# Fitting a minibinder to a CARDB domain

A proline, its ring locked onto its own backbone, sits where a strand gives way to a loop in the target, a CARDB domain-containing protein from Thermaceae.

Target sequence: MRILHVCTGVMLMATSGLALQSPYHLKVLSWSCQLSPRDAWVRGTVRNIGDRPLQDVRASARVLGRGLRVATNSAPIRARILRPGETASFSVRVPTYFDSKRRCELGFRNPALIQIASLIPDPR

Starting minibinder, 94 residues long: QNNEFHQEMTPDQAEEALPFFERLLDKLEALLKKGDDSPEALADIAEEAQQIKQIQQALANFFAKKGDQMSKKSRKFYKKLMKRAKRLLKEAAQ

Here is the predicted structure of the unmutated complex.
Amino acid sequence: MRILHVCTGVMLMATSGLALQSPYHLKVLSWSCQLSPRDAWVRGTVRNIGDRPLQDVRASARVLGRGLRVATNSAPIRARILRPGETASFSVRVPTYFDSKRRCELGFRNPALIQIASLIPDPR
Amino acid sequence: QNNEFHQEMTPDQAEEALPFFERLLDKLEALLKKGDDSPEALADIAEEAQQIKQIQQALANFFAKKGDQMSKKSRKFYKKLMKRAKRLLKEAAQ
């Protein structure tokens, strides 16, 4: 499956029509965002759906409020190496300075801030 | 700025990125030392080399703009890793 591996990077190019696997490396199985006055907690589980081990994956979360207010944070997932087919949990606390929180966003990056292409469903 | 998670690397993030870069260089070196020339092994080497090139570029951009905000120890470590990366990438291309 060499063709599918050519697209590992910050932004994967899809190989449509002939690809045996998704261009995504990660699939979030479920996640939630628990909002409180001082912070938000973004928690969930993620699976490596690619065919390469991934090291040092970080979950990144952003909380959006009224008036374009935003807060962000990140934390490592609970696996130093996430092998193909493996699942790991994550929990990211996002301290906020605002009360009117509207939604949370989730992404994944390595420590050099390079995005990891991920399938992320709506939160529960 | 952005609602899309596009952020420039900070000095604290660079401090974390340097040992991560070293771990990836260790992985590429191990792949090269196995001497496996199967199509699968060569693809693994190419994939790892491509990831290393991306991180090399990100760190070079950071150090060009903000390297003076890093300790002397970290700047020396960066230079060591960049020299190592050039050598291993040359080996990977052969």

All structures and binding outcomes here are computational estimates, and none has been measured. Each variant makes one swap in the running best, which at first is the starting design.

## The binder's helices

What does Arg23Ile do in the binder's first helix? It is predicted to bind worse. A positive charge gives way to a branched hydrocarbon, but neither design settles reliably on the target, so contacts cannot explain the result.

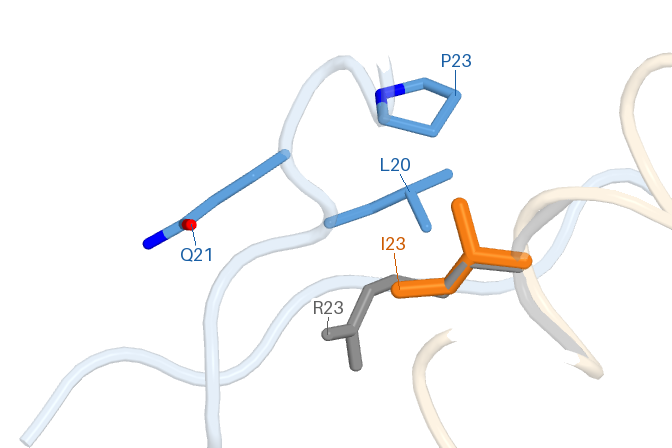
Arg23Ile near target Leu20, Gln21 and Pro23 (blue), with the old side chain gray, the new one orange and the old binder laid onto the new pose. The close-ups each come from a single predicted structure, whose polar contacts are dashed; the description keeps to bonds found in a majority of the models.

How does Phe20Leu fare in the same helix? Predicted affinity falls. Leucine keeps the position hydrophobic without the aromatic ring, but the binder's placement remains too uncertain to interpret.

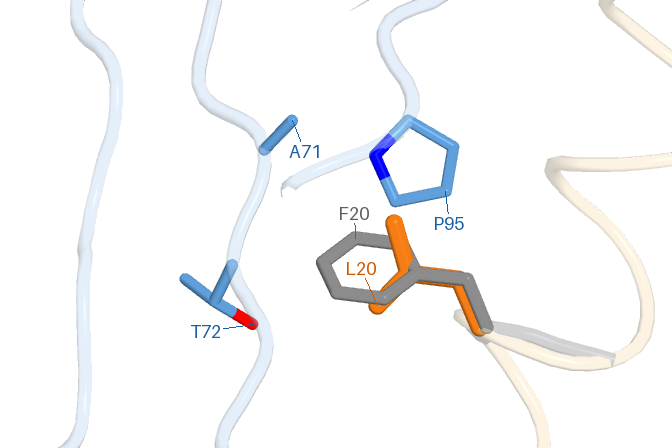
Phe20Leu near target Ala71, Thr72 and Pro95, with the old binder overlaid on the new pose.

What about Gln54Val in the second helix? This swap is expected to hurt. Valine is shorter and less suited to helices than glutamine, though there are no dependable contacts from which to judge the cause.

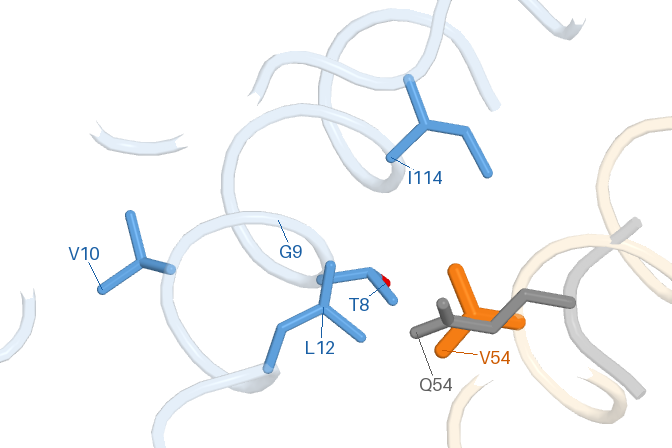
Gln54Val with target Thr8, Val10, Leu12 and Ile114.

What comes of Glu47Tyr, also in the second helix? The variant is predicted to bind far better and becomes the running best. The binder now has a defined placement, with its tyrosine against target Arg52. An aromatic ring can lie along arginine's flat, charged end, which may help anchor the helix.

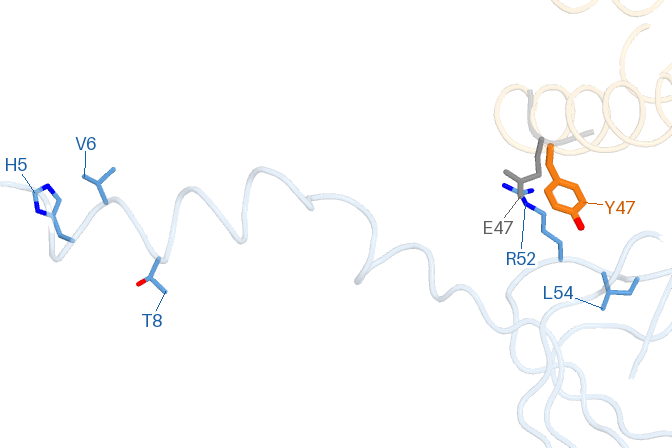
Glu47Tyr with target His5, Val6, Thr8, Arg52 and Leu54.

## The binder's opening loop and first helix

How does Phe5Trp affect the opening loop? Predicted affinity rises, and the swap is carried forward. Like phenylalanine, tryptophan rests on target Ser60, Ala61, Arg62 and Glu105 and has a backbone hydrogen bond to Arg109. It also reaches target Leu106, suggesting that the larger ring covers these strands more fully.

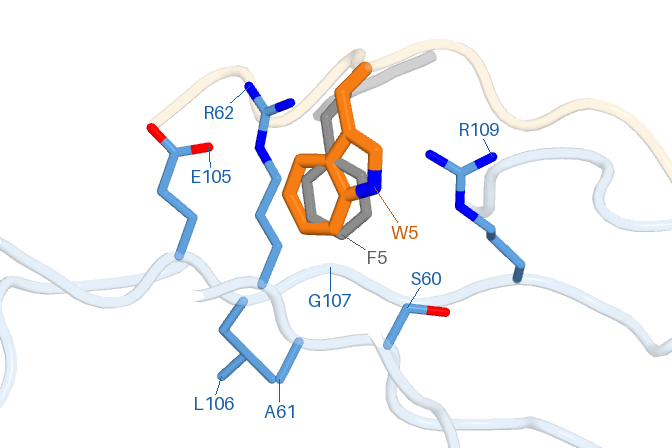
Phe5Trp with target Ser60, Ala61, Arg62, Glu105, Leu106 and Arg109.

What happens with Ala17Gly in the first helix? It is computed to be strongly unfavorable. Alanine sits against target Ala112, whereas glycine only grazes Pro111, and binder Trp5 loses target Ala61. Removing the methyl group probably costs both close packing and helix stability.

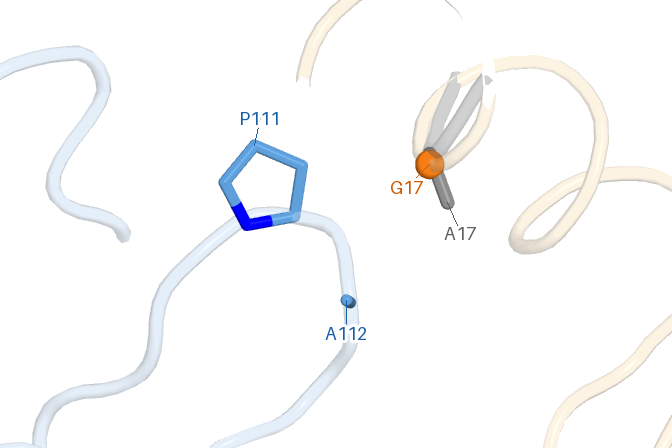
Ala17Gly beside target Pro111 and Ala112.

And Glu4Ile, in the loop? This variant is predicted to bind much more weakly. Glutamate lies against target Gln115, but isoleucine moves onto Ser60, Arg62 and Glu105, while binder Trp5 picks up target Gly107 and Gln115. The new hydrophobic side chain may compete for the tryptophan's patch.

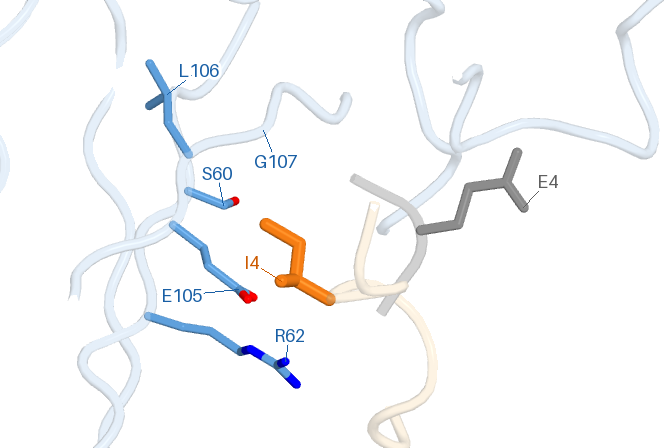
Glu4Ile near target Ser60, Arg62 and Glu105, with the old binder overlaid on the new pose.

What does Trp5Ser do? Predicted affinity falls sharply. Serine keeps neither the tryptophan's packing against the strands nor its backbone hydrogen bond to target Arg109, and the binder shifts. A large ring seems to be what holds this loop down.

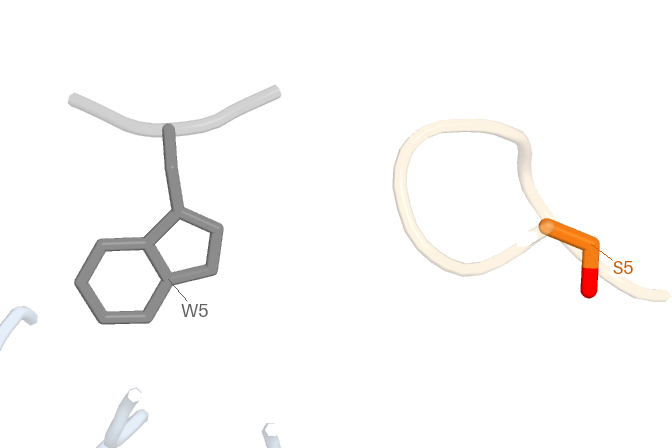
Trp5Ser with the old binder overlaid on the new pose and no target residue close enough to draw.

How does Glu16Trp fare in the first helix? It is predicted to bind worse. Glutamate forms a salt bridge with target Arg58, and tryptophan leans on that arginine instead. Here, aromatic packing apparently does not make up for the added bulk and lost charge.

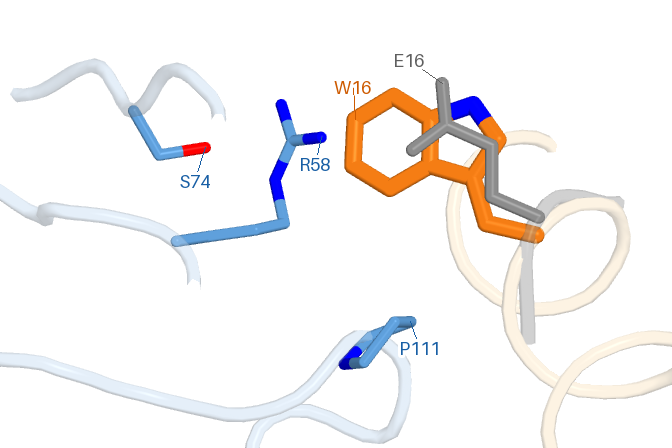
Glu16Trp with target Arg58, Ser74 and Pro111.

## The first helix and the target's loops

What is the effect of Leu24Ser? It is expected to help, and this variant becomes the running best. Leucine has no lasting contact with the target, and serine only brushes target Gln55. Binder Phe20, a turn away, gains contact with target Ala112, so the benefit may come indirectly from how the helix sits.

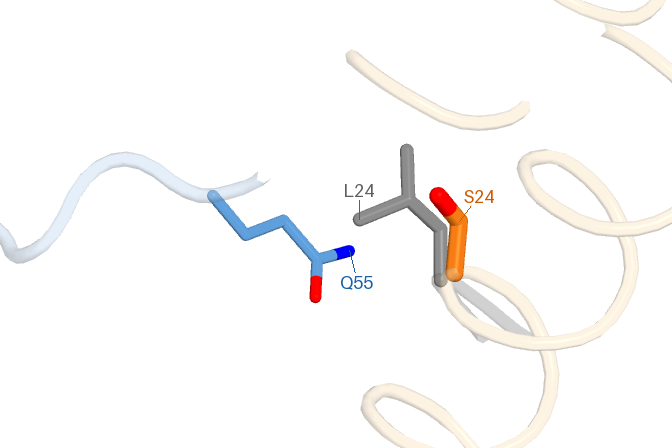
Leu24Ser beside target Gln55.

Where does Glu16Ser lead? Predicted binding is about the same, and the swap is not kept. In this running best, glutamate merely skims target Pro111, as does serine. The earlier salt bridge to target Arg58 is already absent, which may be why the charge is dispensable.

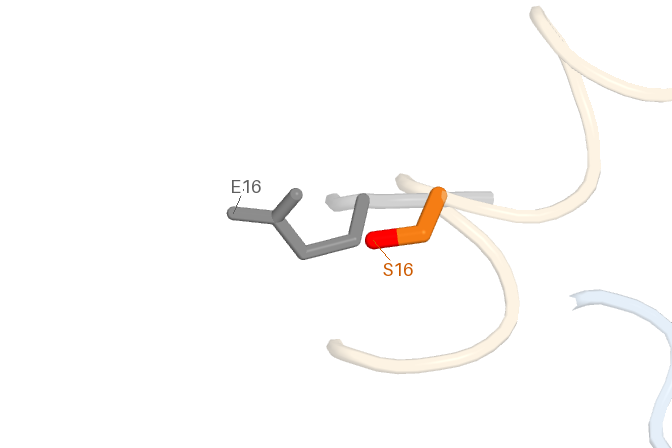
Glu16Ser, with no target residue near enough to show.

What follows from Phe20Ala? The variant is predicted to bind far worse. Phenylalanine spans target Gln55, Asp56, Asn110, Pro111 and Ala112, of which alanine retains only Asp56 and Pro111. Binder Gln7 also loses target Arg109, binder Met9 loses target Ala112, and binder Arg23 approaches the like-charged target Arg80. A new contact between binder Ala58 and target Ala112 apparently cannot compensate.

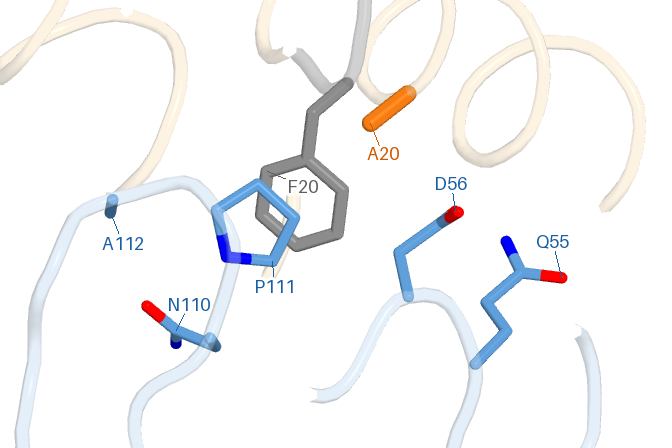
Phe20Ala with target Gln55, Asp56, Asn110, Pro111 and Ala112.

What about Phe20Met? It is computed to be highly unfavorable. Methionine keeps most of the ring's partners but misses target Gln55. Binder Ile55 loses target Ala112, while binder Gln7 gains target Leu113. So large a penalty suggests that a flat, rigid ring fits here in a way a flexible chain cannot.

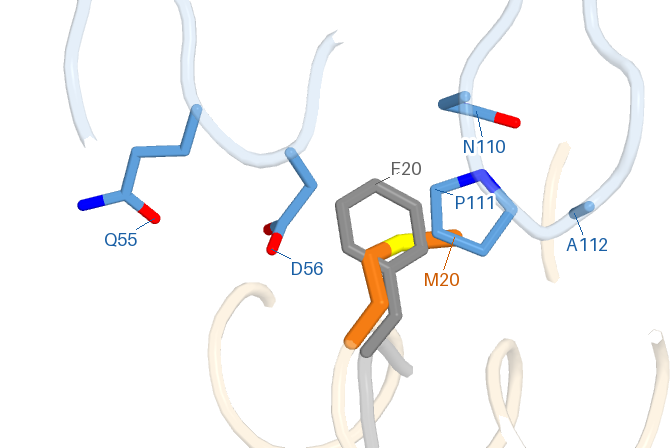
Phe20Met with target Gln55, Asp56, Asn110, Pro111 and Ala112.

## The polar edges of the interface

How does Gln1Asn fare at the binder's tip? Predicted affinity holds steady, and the running best stands. Glutamine grazes target Ile120, and the shorter asparagine grazes Leu119 as well. Such glancing contacts probably contribute little.

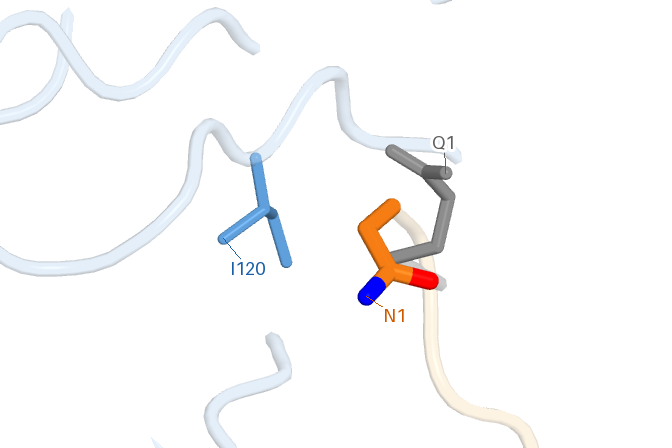
Gln1Asn beside target Ile120.

What does Ser24Gln do in the first helix? It is computed to be roughly neutral, so serine stays. Both side chains just reach target Gln55, and a new backbone hydrogen bond between binder Glu4 and target Gln115 brings no clear gain. Either polar residue seems acceptable.

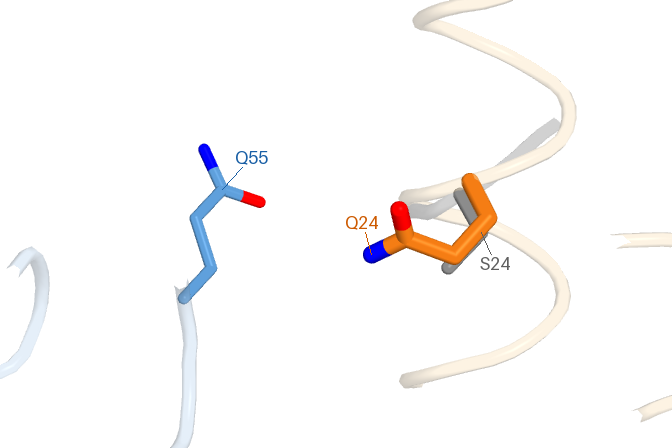
Ser24Gln beside target Gln55.

And Gln7Asp, in the opening loop? It is predicted to bind about equally well and is not adopted. Glutamine's hydrogen bond and packing with target Arg109 become a salt bridge, and binder Glu4 gains a backbone hydrogen bond to target Arg62. However, binder Trp5 loses target Glu105 and its bond to Arg109, while binder Arg23 nears the positive target Arg80. The gains and losses may cancel.

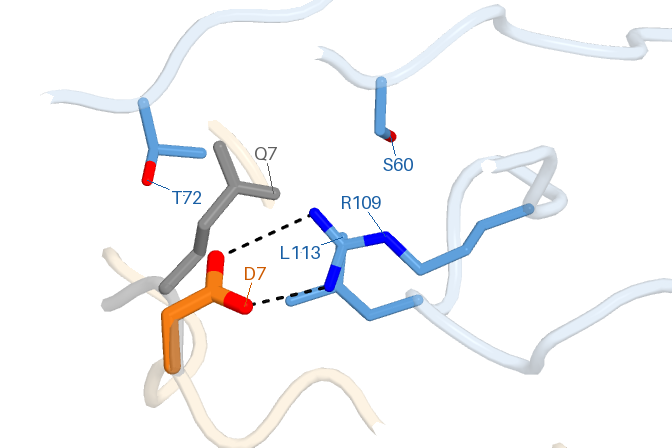
Gln7Asp with target Ser60, Thr72, Arg109 and Leu113.

What comes of Asn2Glu in the same loop? Predicted binding hardly changes, so asparagine remains. It has no persistent partner, and glutamate only brushes target Gln115, probably too lightly for the charge to matter.

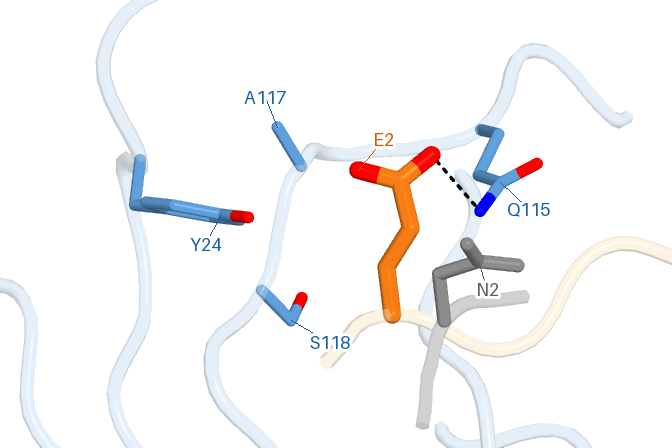
Asn2Glu with target Tyr24, Gln115, Ala117 and Ser118.

## The second helix and the target's hydrophobic loop

How does Ile55Tyr fare? It is predicted to bind much more weakly. Isoleucine nestles against target Ala112 and Ile114, but tyrosine keeps only Ala112. Binder Gln13 loses target Leu113, binder Phe20 loses target Asn110, and binder Gln7 shifts its packing from target Arg109 to Leu113. The longer ring may wedge the surfaces apart.

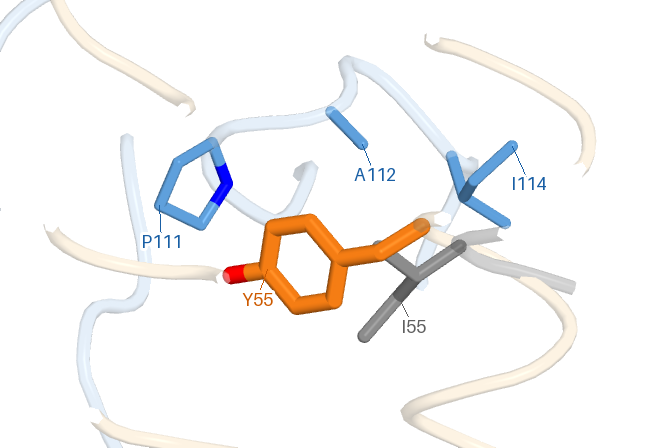
Ile55Tyr with target Pro111, Ala112 and Ile114.

## The whole interface

The best design overall carries Glu47Tyr, Phe5Trp and Leu24Ser. It is predicted to bind far better than the start, with a confidently modelled interface.

Its sequence is: QNNEWHQEMTPDQAEEALPFFERSLDKLEALLKKGDDSPEALADIAYEAQQIKQIQQALANFFAKKGDQMSKKSRKFYKKLMKRAKRLLKEAAQ

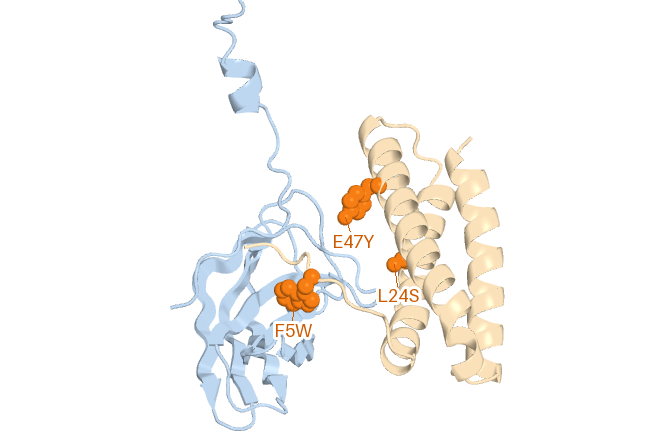
The final complex, with the target pale blue, the binder pale orange and the side chains changed by Phe5Trp, Leu24Ser and Glu47Tyr as orange spheres.

What does this target want from a binder? The predictions favor aromatic anchors at three binder positions: Trp5 across the target's strands, Phe20 between target Asp56 and Pro111, and Tyr47 against target Arg52. Around target Ala112 and Ile114, they favor compact hydrophobic side chains, supplied by binder Ala17 and Ile55.

Polar residues complete the modelled interface. Binder position 24 takes serine or glutamine in preference to leucine, and position 7 can meet target Arg109 with glutamine or aspartate. Salt bridges join binder Arg23 to target Asp56 and binder Asp44 to target Arg52, though no variant tests them in this pose.

The predictions argue against giving up the rings at binder positions 5 and 20, and against glycine at 17, isoleucine at 4, tryptophan at 16 or tyrosine at 55. They favor large rings only where the target appears to have a surface and room for them.